# Side-chain replacements in a minibinder against a corrinoid adenosyltransferase

The starting design was a helical minibinder of 67 residues, modelled against a corrinoid adenosyltransferase from an Elusimicrobiota bacterium.

Target sequence: MKTRLGKGDDGTTRLADGTRVRKSDPRVAACGELDELNCRLGAARAALPRRLRGLSRSLLRIQTELFEIGGRKPPPGRFVRALELELRAMQTALPSLEGFVLPGGRRASVELHLARSACRRAERAAAALSRPAPGALPYLNRLSDWLFAAARRAS

Starting binder sequence: SDDEERAEQIEMLAGGVKQLEPEDAVRARRRIAELVRQGKSMDTVYTAGFAFMVELLEEAERRRAAR

The two are predicted to dock like this:
Amino acid sequence: MKTRLGKGDDGTTRLADGTRVRKSDPRVAACGELDELNCRLGAARAALPRRLRGLSRSLLRIQTELFEIGGRKPPPGRFVRALELELRAMQTALPSLEGFVLPGGRRASVELHLARSACRRAERAAAALSRPAPGALPYLNRLSDWLFAAARRAS
Amino acid sequence: SDDEERAEQIEMLAGGVKQLEPEDAVRARRRIAELVRQGKSMDTVYTAGFAFMVELLEEAERRRAAR
């Protein structure tokens, strides 16, 4: 009886469009980093205190946007504008930084710092693509700043 | 507490309004007030308020680009 290989046992996988590629393809790496980032955002949402329900809803929106980016849909400019607007709103409410901020403290803040780290990895993976989706890099760059400000609000 | 949650959302909306040009800030405050008067939940006011402010920012960008 012939031994069957499972899907992906030969070092290949399918992209969302059905294209078969090697698992070493940069597009697979970028998708994997976006998936981890999305999981980290889910963990942060689970840890957010009730007083930050607005940020929790923003994280849910961002998870939806990331899912679309992972499906190779270029994010419209309004996605970046929403991140920028919310970032600036958070900064208006935060005191000026007087020194280096160490990740730590309340669980939600820790999770948001971890999500920021994953976001920076996802940005690098996307930057490695020969043709990243238009707008994806500005989005991920802004999201990194957004997560930092959110982590401060959650501290 | 519910009071802290509401205060945070109001603070965020106010911070967003501060990012707008004066004429657009008036429009944003009016829209937010209308949503509150309609009895919308604070979550709805927050989400719709920010969505409207993003639209205003897009309009402002188009005005700037047309010059």

All structures and binding effects described here were computed, and none was measured at the bench.

The binder rested its first and third helices on an arginine-rich surface. Helix 1 ran from the target's R50–L52 loop past target R153, A89 and L85. Helix 3 reached from target R53, G54 and R57 across to the target helix bearing R78, R81 and L85. The starting design served as the first running best, and each variant was made from the running best of the moment and compared with it.

## M12E and K18F

Binder M12 lay against target A89, M90 and R153, while binder K18 only grazed target T92. Per the model, replacing them with glutamate and phenylalanine probably lowered affinity sharply. The variant could not be placed on the target with confidence and was dropped. Burying a charge beside A89 and M90 may have been costly, but the two replacements were not tested separately.

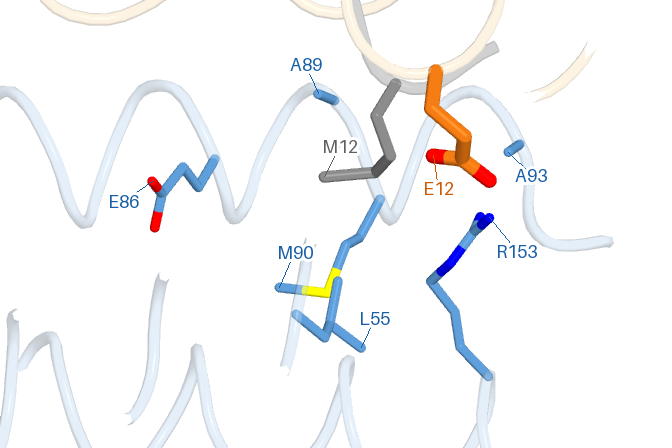
M12E overlaid on the earlier pose, with the old side chain gray, the new one orange and target residues including A89, M90 and R153 blue. Throughout, dashed lines are the polar contacts of just the one model drawn; only those that persist from model to model count as bonds in the text.

## E11M

Binder E11 touched target A93 and formed a salt bridge with target R153. The E11M variant was predicted to bind less tightly than the running best and was set aside. No reliable pose emerged, but methionine cannot pair with arginine as a carboxylate does, which plausibly contributed.

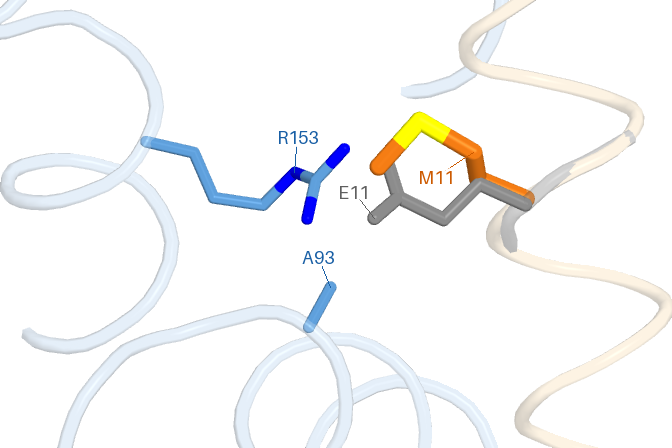
E11M overlaid on the earlier pose, beside target A93 and R153.

## E5W

Binder E5 leaned on target R50 and R53 and formed a salt bridge with the latter. The E5W variant was computed to bind the target about as well and was not kept. Tryptophan lay against target R51 and R53, while binder D43 lost its packing on R53. Contact between the ring and the arginines may have offset the missing charge pair.

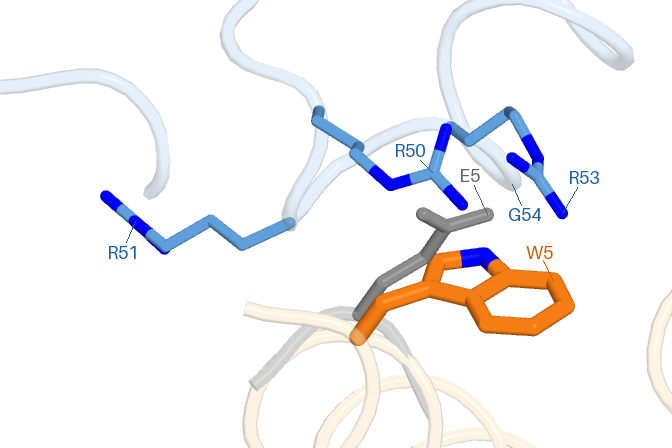
E5W with target R50, R51, R53 and G54.

## Y46H

Binder Y46, on helix 3, rested on target G54. The Y46H variant showed essentially unchanged predicted binding, and tyrosine stayed. Histidine made only glancing contact with G54, suggesting that this packing contributed little in the starting design.

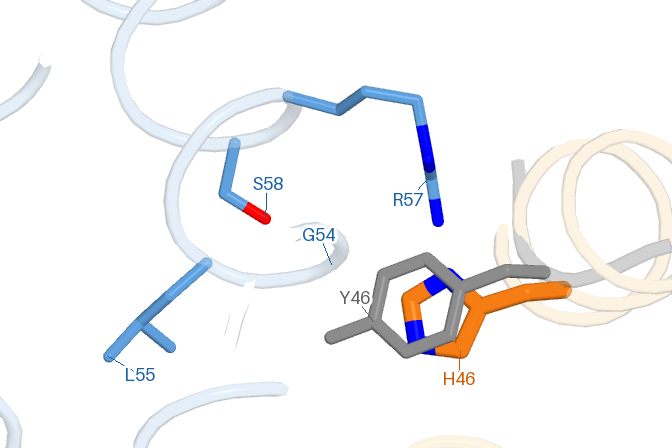
Y46H with target G54, L55, R57 and S58.

## G16A

Binder G16, in helix 1, scarcely reached target L85 and A89. Following G16A, predicted affinity increased greatly, and the variant became the running best.

The added methyl group settled against target L85. Farther along the helix, binder E8 gained hydrogen bonds to the backbone of target R53, G54 and L55, while binder E5 lost its salt bridge to R53. Alanine favors a helix more than glycine does, so it may have both steadied helix 1 and filled a small gap.

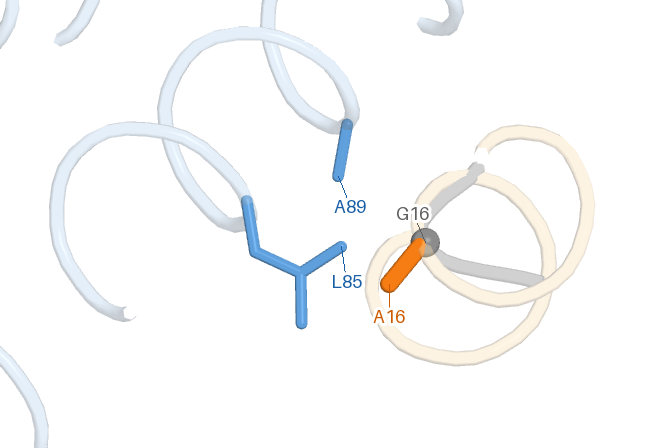
G16A with target L85 and A89.

## E8Q and A16L

Binder E8 contacted target R51, L52 and G54 and hydrogen-bonded to the R53–L55 backbone, while binder A16 touched target L85. The computed effect of E8Q with A16L was strongly detrimental, and neither was retained. The model found no dependable pose. Glutamine removed a charge and leucine may have crowded L85, so either could have been responsible.

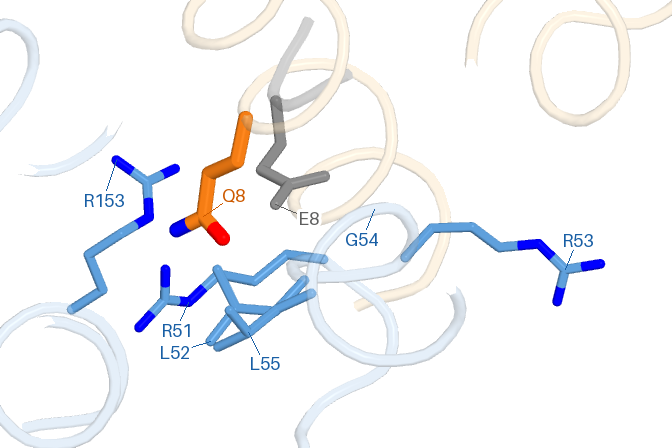
E8Q overlaid on the earlier pose, with target R51 through L55 and R153.

## Q9M

Binder Q9, in helix 1, sat against target R53 and G54. Per the model, Q9M probably boosted affinity, and it joined G16A in the running best. Methionine touched the same residues, so the contacts alone did not explain the gain. A flexible nonpolar chain may have suited the exposed glycine and the aliphatic stem of R53 better than an amide did.

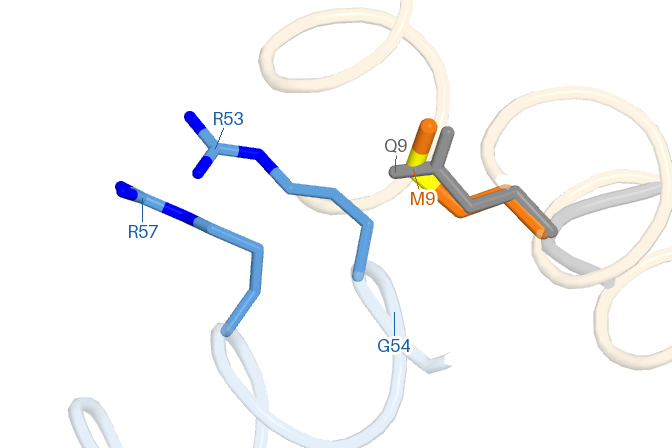
Q9M with target R53, G54 and R57.

## E11F and D43E

Binder E11 formed a salt bridge with target R153, and binder D43 formed one with target R53. The variant carrying E11F and D43E was predicted to bind far less tightly than the running best and was discarded.

Binder F11 touched target A93 but gave up the R153 pairing, whereas binder E43 paired with both target R53 and R57. Binder E8 acquired salt bridges to target R51 and R153, yet lost its backbone hydrogen bonds to R53 and G54 and its packing on G54. The added charge pairs apparently did not make up for these losses. The earlier E11M result cast suspicion on E11F, although D43E could not be cleared.

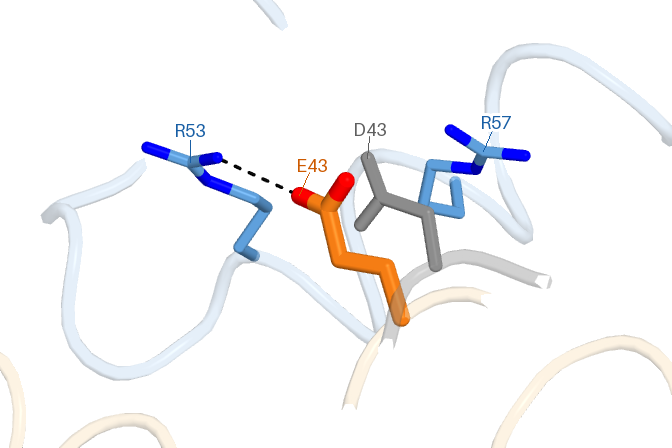
D43E with target R53 and R57.

## E5D

Binder E5 lay along target R50 and R53. In the model, the E5D variant bound the target worse, so glutamate remained. Aspartate touched R53 but no longer R50, and binder E8 lost its hydrogen bond to the R53 backbone. Since uncharged tryptophan had been tolerated in the starting design, reach may have mattered more than charge at this position.

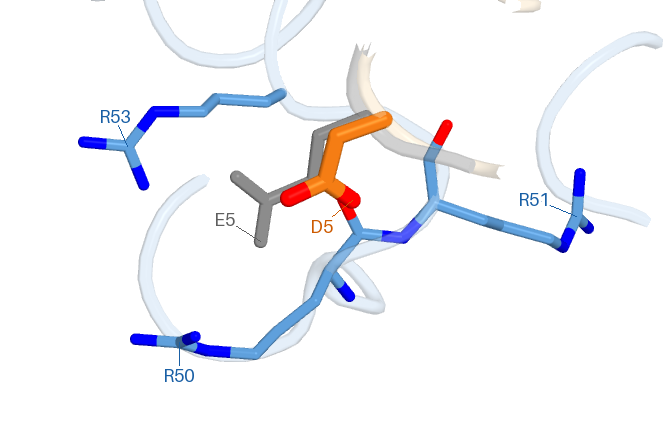
E5D with target R50, R51 and R53.

## E8Y

Binder E8 hydrogen-bonded to the backbone of target R53, G54 and L55, where a loop turned into a helix. The E8Y variant showed much poorer predicted binding and was rejected.

Tyrosine touched target L52, G54 and R153 but made none of those bonds. Binder M12 also lost contact with target R153, and binder Y46 lost its hydrogen bond to target G54 and its contact with R57. The first turn of a helix exposes backbone NH groups, which a carboxylate can cap and a bulky phenol probably could not.

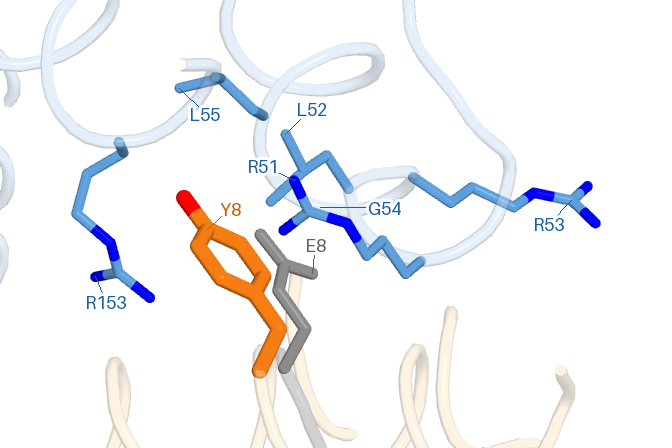
E8Y with target R51 through L55 and R153.

## Y46N

By this stage, binder Y46 lay against target G54 and R57 and hydrogen-bonded to target S58 and the G54 backbone. Following Y46N, modelled affinity decreased steeply, and tyrosine was retained.

Asparagine only brushed R57. Binder E8 lost its bonds to the target R53 and G54 backbone, even as it and binder E5 gained salt bridges. The side chain was probably too short to span the gap. Histidine, tolerated earlier, had kept a ring and had been tested before Y46 made these hydrogen bonds.

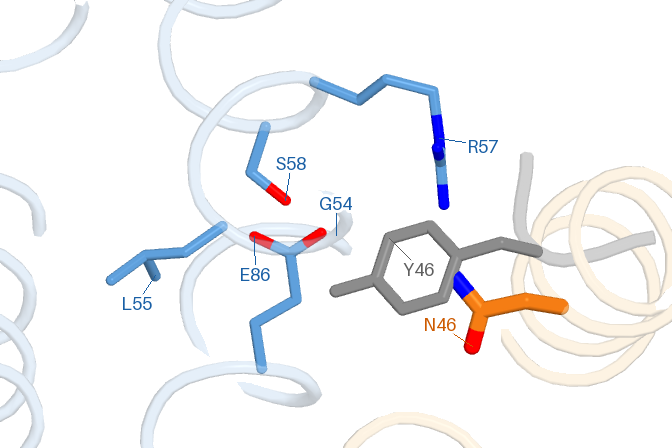
Y46N with target G54, L55, R57, S58 and E86.

## E58H

Binder E58, on helix 3, touched target R81 and formed a salt bridge with it. The predicted effect of E58H on binding was severely detrimental, and the running best stood. Histidine contacted target R78 and R81 without the salt bridge, and the distant binder E8 lost its bond to the target R53 backbone. Contact alone seemed a poor substitute for negative charge between these arginines.

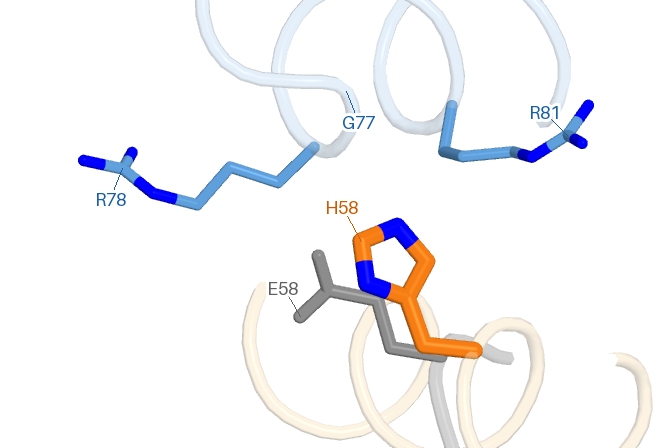
E58H with target G77, R78 and R81.

## E61R

Binder E61, a helical turn beyond E58, also paired with target R81. Per the model, E61R probably lowered affinity by a wide margin, and it was not adopted. The new arginine still touched R81, but now brought positive charges together. Trading attraction for repulsion was the likely cause.

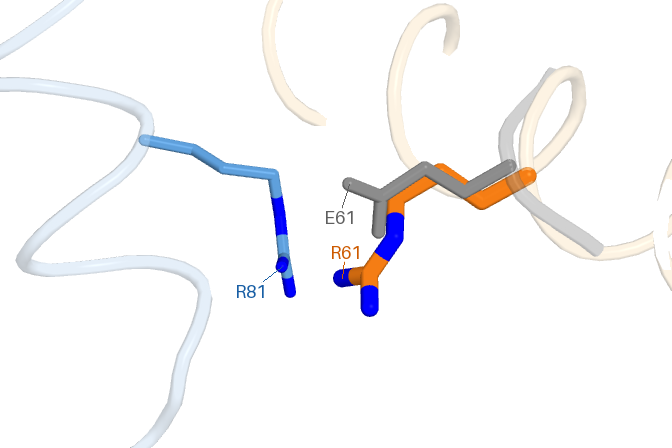
E61R with target R81.

## T47D and L57I

On helix 3, binder T47 was only just in contact with target R57, and binder L57 rested on target L85. The variant carrying T47D and L57I was predicted to bind more tightly than the running best, and both replacements were carried forward.

Binder D47 formed a salt bridge with target R57, and binder I57 kept the L85 contact. Elsewhere, binder E8 gained a salt bridge to target R153, binder E58 a hydrogen bond to the target R78 backbone, and binder E61 packing against target R81. The new charge pair at position 47 offered a simple explanation, but neither replacement was tested alone.

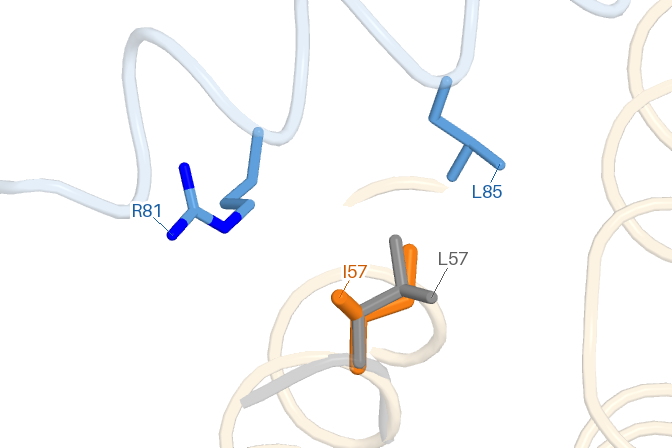
L57I with target R81 and L85.

## D2Y and A16S

Binder D2 formed a salt bridge with target R50, and binder A16 sat against target L85. With D2Y and A16S together, the variant was computed to bind the target far worse and was abandoned. Its placement on the target was uncertain. Losing the charge near R50, setting a hydroxyl against nonpolar L85, or both could have accounted for the decline.

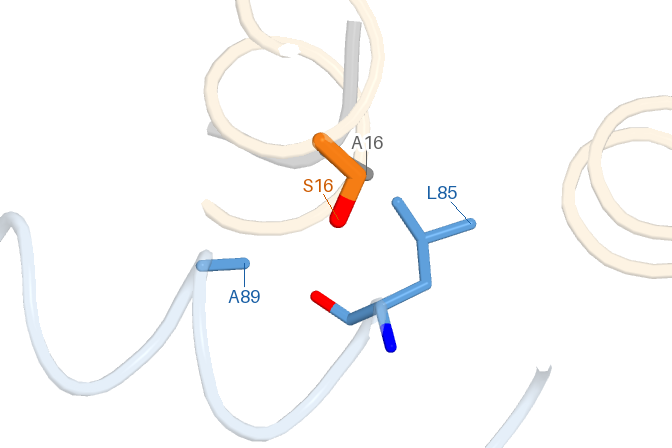
A16S overlaid on the earlier pose, beside target L85 and A89.

## E8L

Binder E8 now combined its bonds to the target R53–L55 backbone with a salt bridge to target R153 and contacts with R51, L52 and G54. The E8L variant showed far poorer predicted binding, and glutamate was kept. There was no trustworthy pose to inspect. A leucine side chain can form neither hydrogen bonds nor salt bridges, so the result fitted the proposed capping role of E8.

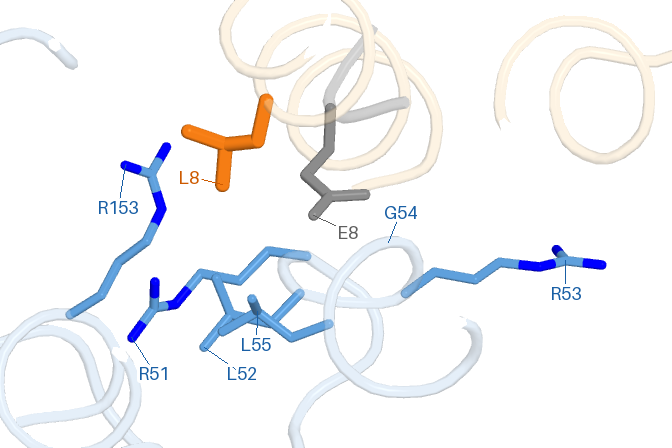
E8L overlaid on the earlier pose, with target R51 through L55 and R153.

## The resulting design

The best design overall carried G16A, Q9M, T47D and L57I. It was predicted to bind far better than the starting design, and its interface was modelled with confidence.

Final binder sequence: SDDEERAEMIEMLAGAVKQLEPEDAVRARRRIAELVRQGKSMDTVYDAGFAFMVELIEEAERRRAAR

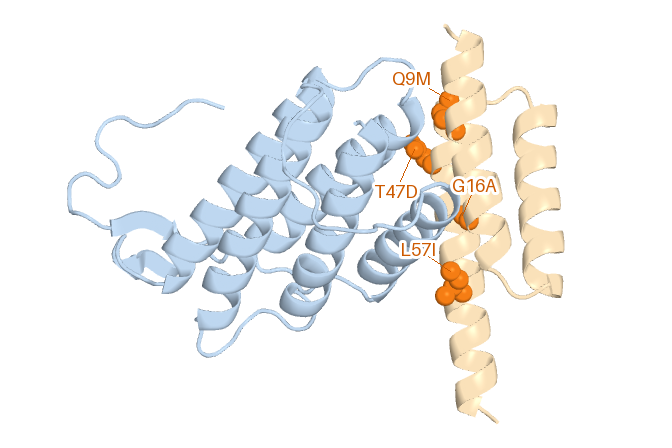
The whole final complex, with the target pale blue, the binder pale orange and the side chains that differ from the start shown as orange spheres.

## What this target wants from a binder

On helix 1, the predictions favored glutamate at binder position 8, placed to cap the target helix beginning at R53. Every variant that replaced it fared much worse, and several other setbacks coincided with the loss of some of its backbone bonds. Alanine was preferred to glycine at position 16, facing target L85, while leucine and serine there appeared only in unfavorable pairs. Methionine was preferred to glutamine at position 9, and position 5 seemed to need reach. Binder M12 probably suited the nonpolar patch at target A89 and M90, though it was never changed alone.

On helix 3, the predictions favored tyrosine at binder position 46, long enough to hydrogen-bond to target G54 and S58. Binder F50, V54 and I57 supplied nonpolar contact along the target's R78–E86 stretch, although F50 and V54 were never varied.

Around these contacts, the predictions favored binder acids facing target arginines: E11 by R153, and E58 and E61 by R78 and R81. Support for D47 by target R57 and D2 by target R50 came only from paired replacements. The modelled results argued against removing or reversing these charges, shortening positions 5 and 46 to aspartate and asparagine respectively, or accepting extra salt bridges at the cost of the backbone hydrogen bonds made by binder E8.